The surface that the binder covered ran from the edge of a β-sheet onto an adjoining helix, mixing nonpolar side chains with many acidic ones. It belonged to the target, a HicB family antitoxin of a type II toxin-antitoxin system from a Chloroflexia bacterium.

Target sequence: MATQRQSLSYYLDLSYPYTVVPDNGSFFVEFPDLPGCMTQVRSEGEIPQAAEEIRTLWIETEYEEGETIPEPMMYSEFSGKFVTRIPKSLHRDLVMAARGEGISLNAYVGHLLADRNAAAQVSARLDGLESQLSALSDQMRETAASERQTASVS

The binder was a 70-residue miniprotein that began as: QLRLPPFADLDPRAGPRVTWKGKRYFFYRRDGKLYARRLGGPAVEVDPSDLPEEVREALESFARFLERRR

Predicted structure:
Amino acid sequence: MATQRQSLSYYLDLSYPYTVVPDNGSFFVEFPDLPGCMTQVRSEGEIPQAAEEIRTLWIETEYEEGETIPEPMMYSEFSGKFVTRIPKSLHRDLVMAARGEGISLNAYVGHLLADRNAAAQVSARLDGLESQLSALSDQMRETAASERQTASVS
Amino acid sequence: QLRLPPFADLDPRAGPRVTWKGKRYFFYRRDGKLYARRLGGPAVEVDPSDLPEEVREALESFARFLERRR
């Protein structure tokens, strides 16, 4: 079981989203990224203060108990930047290909990632989409999953 | 109608925010004990026999809501 490596104030300063569910004259407030962090109030006007209070209390309580505090999933996941390590030969190939097309390495890799991600999403949707469609079964291009090793940028 | 034991089935990290003794508390269960806590204050173990009806009803309503989510 993992231990947290950050200070209490680090977690208190993060932005955690919450949801509100009206029910029988009450409002239930829940933080999806903080398991079990929820409360209820009777007045809609109380929601912002109650959300802040319950979040703070939940974080303080779990921190004092030495429990793991998850970070908000949306907080750091969508900057558009990340670091990856790829084989030297792949790095060289990507540089040369980008240069051959007259665009930056970042642009070239971005296009590859977008293309492959779209292919992966199509594969995932095939579960619900028709292969009743005629022509697909035999002639299927088994390429979507095998293209996933296209890594990222440095 | 749904009838739950007092506080026995509350999620140990969740609980209602309720006015108790003139102040707003968060009630939760940890290690089989019931606690109340306010922002900036310590956790205080609560004797279930000391809870007024309003607090008990809020805890039961919260527990019932949790049951419906399953």

All structures and binding effects described here were predicted by computation, and none was measured. Each mutant was built on, and compared with, the best design so far, called the reference. Edits always refer to binder residues.

The first mutant carried F62→Q in the binder's helix. The starting design had no reliable pose on the target, so F62 had no known partners. The prediction was that this binder was likely looser than the reference. It also lacked a reliable pose, leaving no contacts to explain the decline.

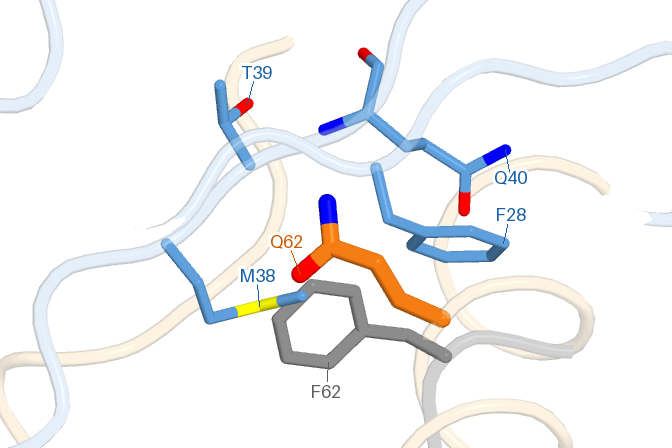
F62→Q near target F28, M38, T39 and Q40, with the old side chain in gray, the new one in orange and target residues in blue. In every panel, a dashed line is a polar contact in that particular model; a bond that most other predictions lack is treated as absent in the text.

L39→A shortened a loop leucine whose contacts were likewise unknown. Upon this edit, the complex was predicted to form about as readily as before, and the reference stayed. A39 made no consistent contact with the target. With the starting design so poorly placed, the tie said little about the value of leucine here.

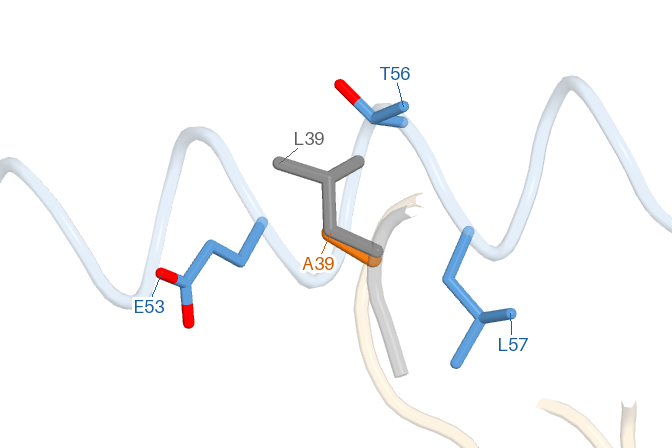
L39→A near target E53, T56 and L57.

G15→K gave a long, positive side chain to a loop glycine, again with no known partners. Predicted binding surpassed that of the reference, and the mutant took its place. There was now a credible pose, with K15 lying against target L57, W58 and T61 and forming a salt bridge with target E62. Lysine probably suited this spot because its hydrocarbon stem could cover nonpolar surface while its tip reached an acid.

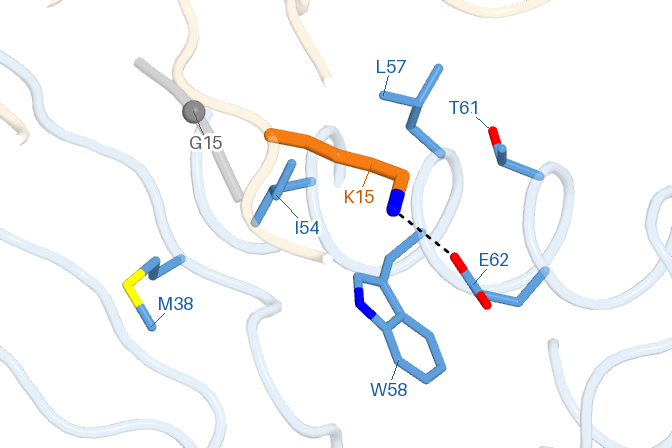
G15→K with target L57, W58, T61 and E62.

R13→Y replaced a loop arginine that rested on target W58 and formed a salt bridge with target E62. Predicted affinity declined from the reference. The mutant could no longer be placed with confidence. Tyrosine offers a broad ring but no positive charge, so the lost salt bridge was a plausible cause.

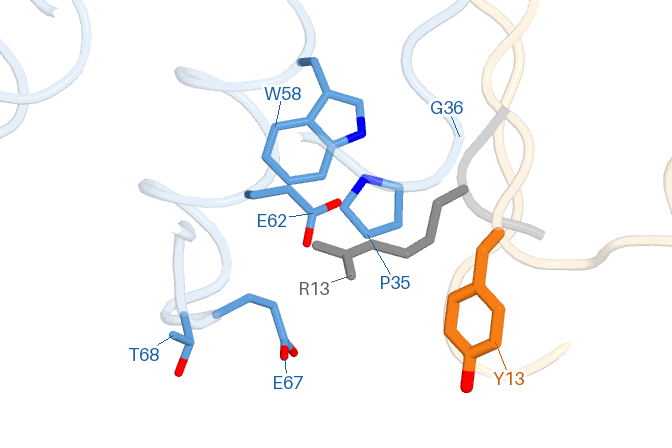
R13→Y near target W58, E62 and E67.

The next mutant combined F26→M and F62→H. F26, in the binder's second strand, lay on target E53, I54 and L57, while F62 lay on target F28, M38, T39 and Q40. The modelled binder was likely tighter, and it became the reference. M26 covered target I54, L57, W58 and T61, and H62 kept most of the old packing while hydrogen-bonding to the backbone of target Q40. Binder R17 also gained hydrogen bonds to target M38 and T39, although R13 lost its hold on target W58 and E62. A flexible methionine and a polar ring may have let the binder settle against the sheet edge, but neither edit could be credited alone.

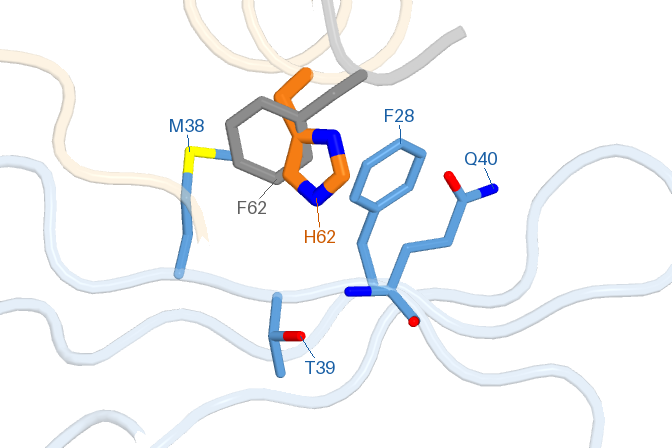
F62→H with target F28, M38, T39 and Q40.

S61→N changed a helix serine that only grazed target F28 and Q40. The complex was expected to form as readily as before, so the reference was retained. N61 brushed the same residues, as might be expected of a small polar exchange at the rim of an interface.

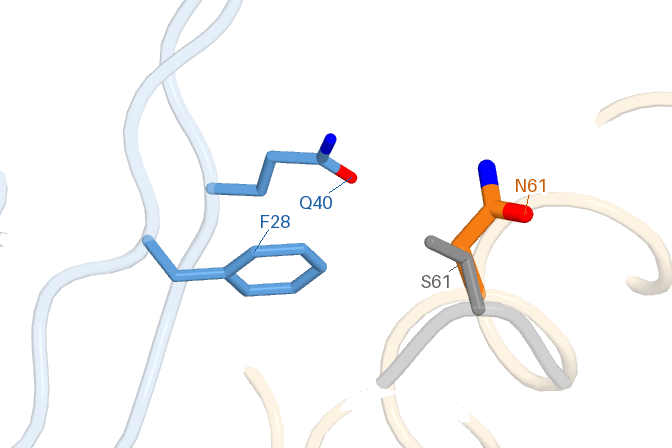
S61→N beside target F28 and Q40.

S61→N was then tried together with D9→F in a loop and E54→S in the helix. Neither D9 nor E54 had a lasting contact with the target, and S61 touched it only lightly. Computed binding far surpassed that of the reference, and all three edits were carried forward. The contacts did not explain this, since F9 and S54 stayed off the interface and N61 remained marginal. Because S61→N alone had been neutral, the gain probably involved one or both of the others. Removing negative charge may have eased the approach to an acidic target, or the binder's own fold may have benefited.

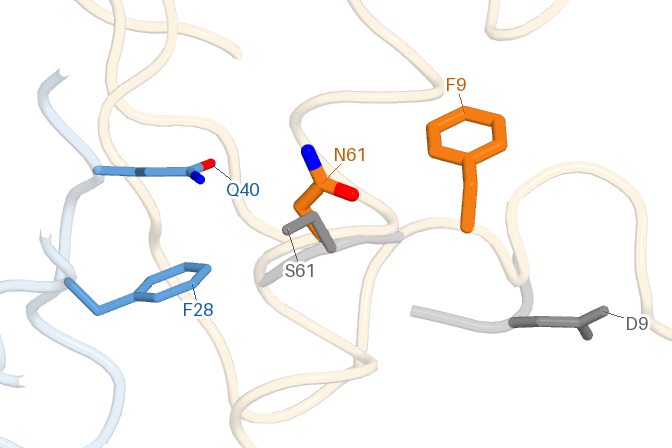
S61→N and D9→F, with target F28 and Q40.

F65→L altered a helix residue that sat on V21, F28 and M38 of the target's sheet. Predicted affinity fell far below that of the reference. L65 touched target D23 and F28 but no longer reached V21 or M38. Leucine is hydrophobic too, so the patch seemed to need the breadth of an aromatic ring.

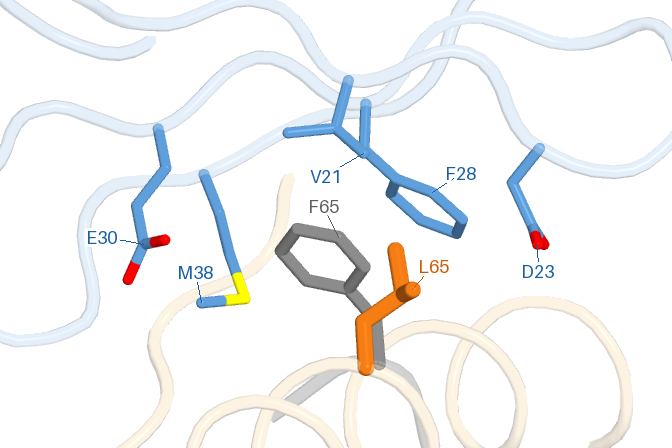
F65→L with target V21, D23, F28 and M38.

R17→I lay in the binder's first strand. R17 paired its backbone with target M38, hydrogen-bonded to target T39, leaned on T39, A50, E53 and I54, and formed a salt bridge with E53. This binder was computed to be much looser than the reference. I17 kept a backbone hydrogen bond to target T39 and packed against T39, I54 and L57. The salt bridge was gone, however, as were the backbone pairings of position 17 with target M38 and of binder K15 with target G36. Isoleucine branches right beside the backbone, which may have pushed the paired chains out of alignment.

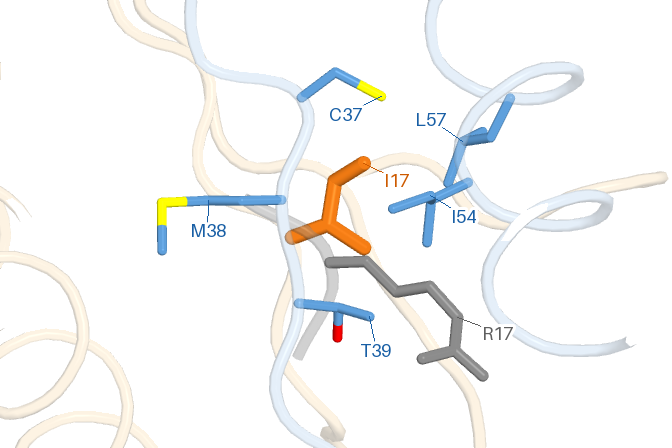
R17→I with target M38, T39, I54 and L57, the old binder laid onto the new pose.

R13→Q, K15→E and R37→V came together. R13 now only skimmed target P35 and G36, while K15 paired its backbone with G36 and rested on W58. R37, in the third strand, lay on target L57, E60 and T61, with a hydrogen bond to T61 and a salt bridge to E64. With these edits, the complex was predicted to form far less readily, and no dependable pose remained. Removing three positive charges and adding a negative one probably suited the acidic surface poorly, though the effects could not be separated.

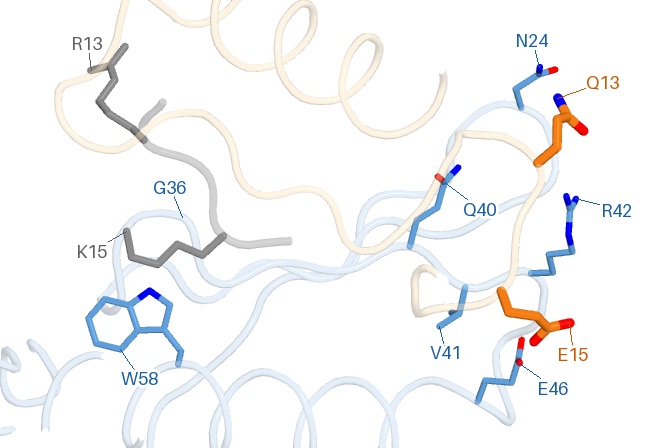
K15→E and R13→Q near target G36 and W58, the mutant laid onto the earlier design's pose.

Another mutant combined M26→S, L39→A and L66→F. M26 covered target I54, L57, W58 and T61, L39 touched target E53, T56 and L57, and L66, in the binder's helix, touched target M38. Predicted binding trailed the reference by a wide margin, and the pose became uncertain. Shrinking positions 26 and 39 presumably stripped nonpolar cover from the target's helix, but the bulkier F66 could also have contributed.

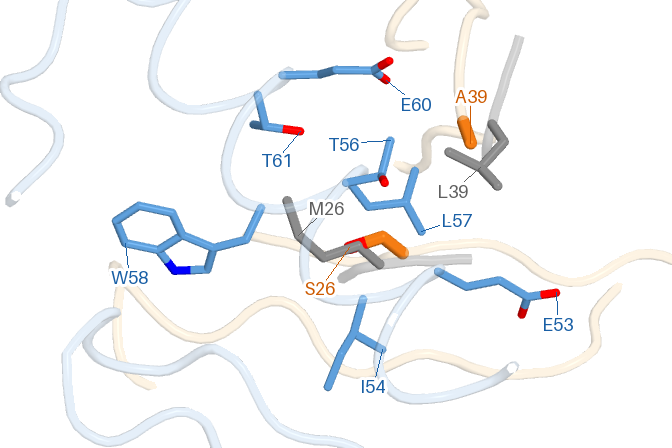
M26→S and L39→A near target I54, T56, L57 and W58.

K15→P and Y28→F changed the lysine that met target G36 and W58 and a second-strand tyrosine that rested on target T61. Expected affinity dropped sharply from the reference, with no trustworthy pose to inspect. Proline restricts the backbone and lacks an amide hydrogen, so it may have disrupted the pairing with G36. A cost from losing the tyrosine hydroxyl could not be excluded.

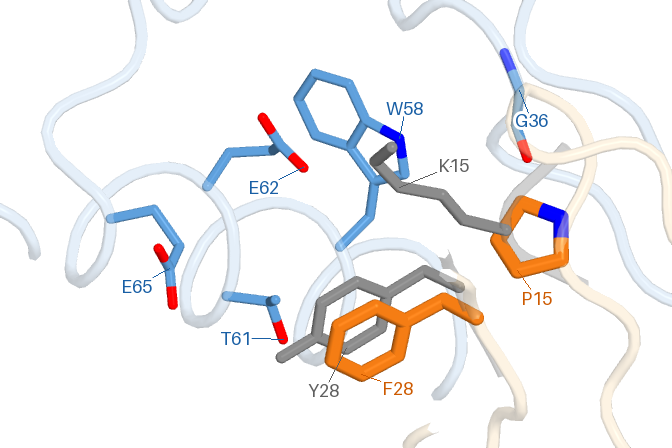
K15→P and Y28→F near target G36, W58 and T61.

L66→K put a charge in place of the leucine lying against target M38. The modelled binder was likely much looser than the reference. K66 still touched M38 and gained a salt bridge with target E30, while binder L39 lost contact with target E53. An exposed salt bridge often earns little, and this one apparently could not repay the cost of bringing a charge beside a nonpolar patch.

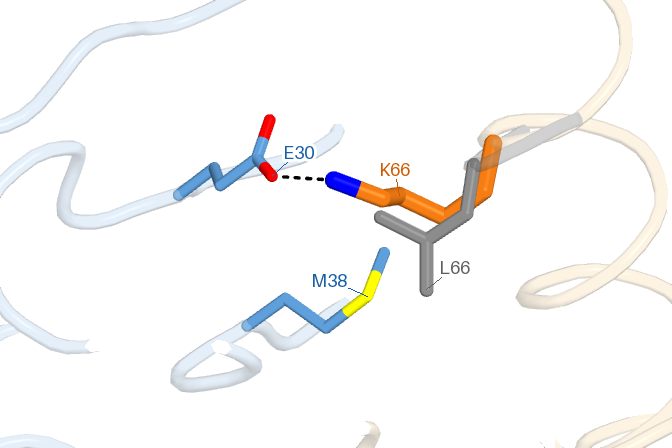
L66→K with target E30 and M38.

R17→L returned to the arginine that joined the target's sheet edge at M38 and T39 and formed a salt bridge with target E53. The complex was predicted to form more readily, and this mutant became the reference. L17 preserved the backbone hydrogen bonds to M38 and T39 and packed against target T39 and I54, while binder R24 gained contact with target A50. Both leucine and isoleucine gave up the salt bridge, so its loss alone could not explain the earlier decline. Leucine branches one carbon farther from the backbone, which probably allowed nonpolar packing without disturbing the pairing.

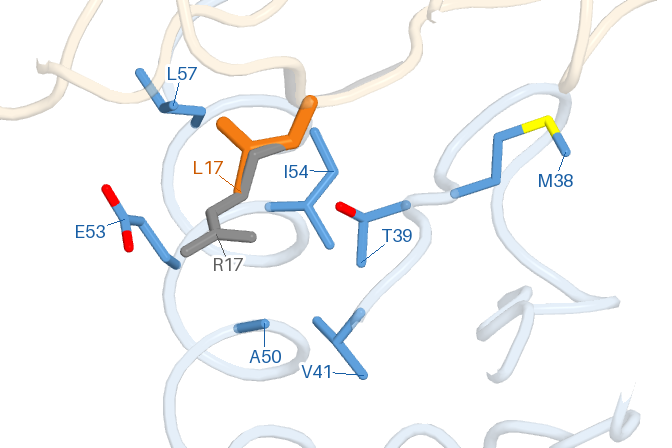
R17→L with target M38, T39, E53 and I54.

R30→Q, L39→E and R69→Y were tested together. R30, in the second strand, formed salt bridges with target E62 and E67 and leaned on E65. L39 lay on target T56 and L57, and R69, in the helix, paired with target E30. Computed binding trailed that of the reference. Q30 and Y69 made only glancing contact with target E65 and V21, respectively, and E39 sat near the like-charged target E53. Lost attraction and added repulsion were both plausible causes, and no single edit could be blamed.

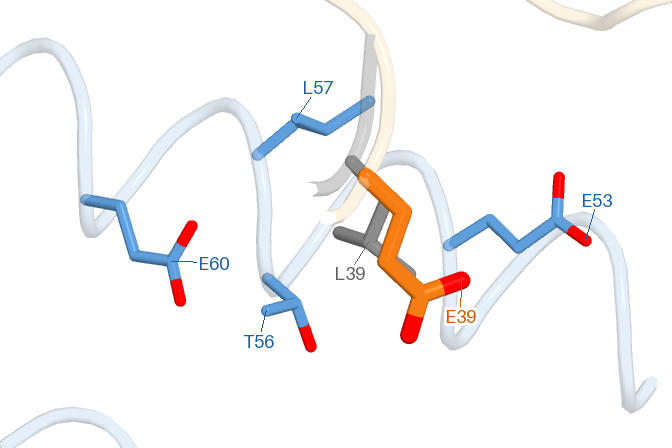
L39→E with target E53, T56, L57 and E60.

D47→R reversed the charge of a loop residue that had no regular contact with the target. Predicted affinity showed no real departure from the reference, which was kept. R47 also stayed clear of the target, suggesting that extra positive charge did not help wherever it happened to be placed.

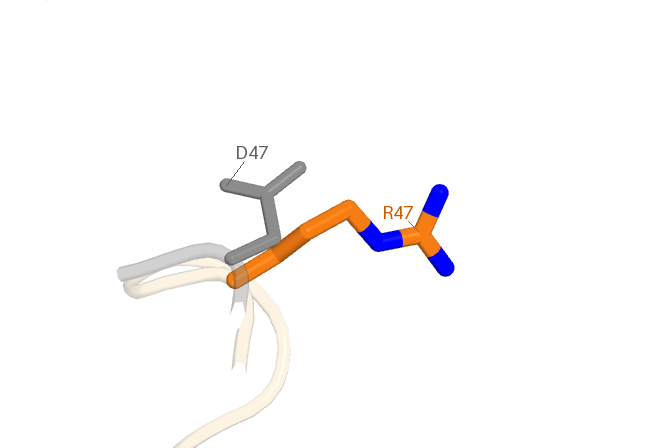
D47→R, with no target residue close enough to be drawn.

M26→V shortened the methionine spanning target I54, L57, W58 and T61. This binder was predicted to be far looser than the reference. V26 reached only I54 and L57, and binder R24 lost its contacts with target E46 and A50, despite small gains elsewhere. Nonpolar character alone was apparently insufficient without the length to reach W58 and T61.

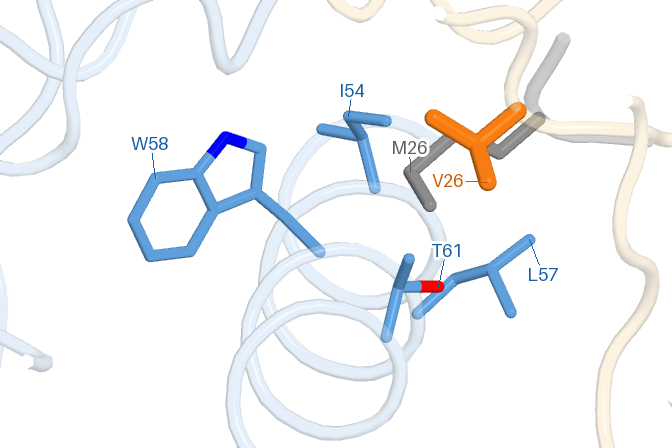
M26→V with target I54, L57, W58 and T61.

M26→N placed a polar amide over the same stretch of target helix. The complex was expected to form much less readily than with the reference. N26 likewise kept I54 and L57 but missed W58 and T61, and a new salt bridge between binder R37 and target E60 did not compensate. The matching losses with valine and asparagine pointed to reach as a key property here.

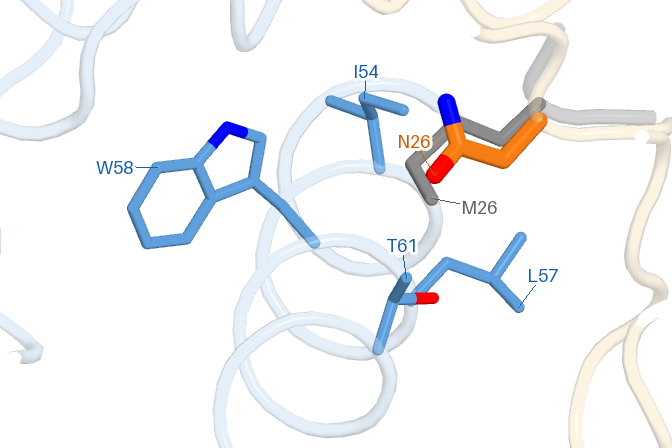
M26→N with target I54, L57, W58 and T61.

T19→P and L66→V changed a first-strand threonine with no persistent target contact and the leucine resting on target M38. Predicted binding resembled that of the reference, which stayed in place. P19 remained off the interface and V66 still met M38, though binder R24 lost its salt bridge with target E46 and L39 slipped off target L57. Position 66 seemed to tolerate a smaller nonpolar residue better than it had tolerated lysine.

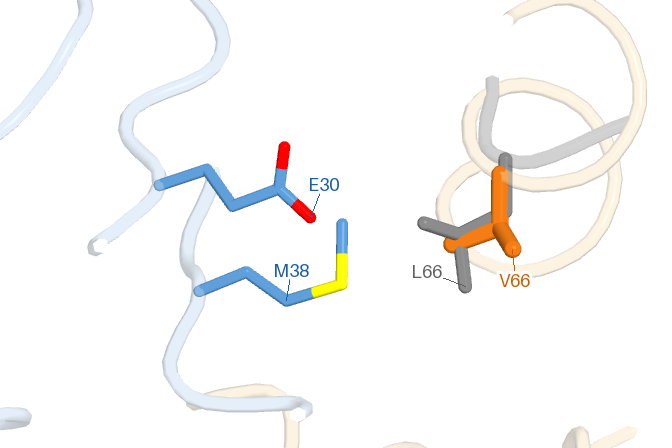
L66→V with target E30 and M38.

The best design overall was therefore the R17→L mutant, which had accumulated D9→F, G15→K, R17→L, F26→M, E54→S, S61→N and F62→H. It had a confidently modelled interface and was predicted to bind far better than the starting design.

Final sequence: QLRLPPFAFLDPRAKPLVTWKGKRYMFYRRDGKLYARRLGGPAVEVDPSDLPESVREALENHARFLERRR

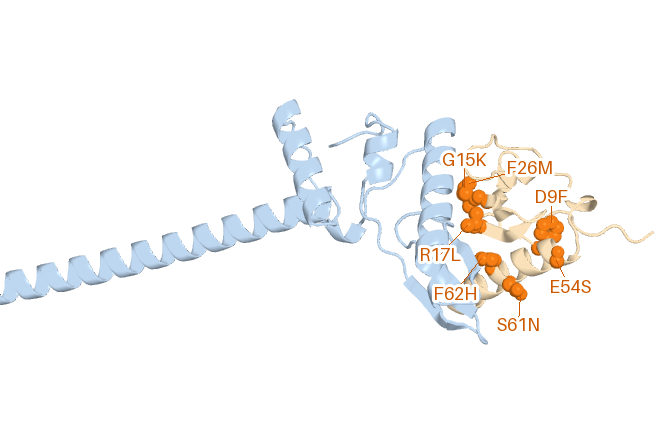
The whole final complex, with the target in pale blue, the binder in pale orange and the side chains that differ from the start as orange spheres.

Taken together, the predictions favored a binder that paired its backbone with target G36, M38 and T39 and covered the nonpolar surface on either side. Along that edge, they favored lysine at binder position 15, lying on target W58, and leucine at 17, lying on target T39 and I54. Over the target's helix, position 26 needed a long, flexible nonpolar side chain such as methionine, with Y28 and L39 packing nearby. Over the target's sheet, the preferred set was phenylalanine at 65, an aliphatic residue at 66 and histidine at 62, though the histidine was never tested alone.

Around this core, binder arginines met the target's acids: R24 with E46 and E53, R30 with E62 and E67, R37 with E64, R68 with D23, and R69 with E30. Their individual worth was not established. The predictions argued against isoleucine at 17, short side chains at 26, leucine at 65 and lysine at 66. Less directly, because they came with other edits, proline at 15 and acidic residues at 15 or 39 were also disfavored.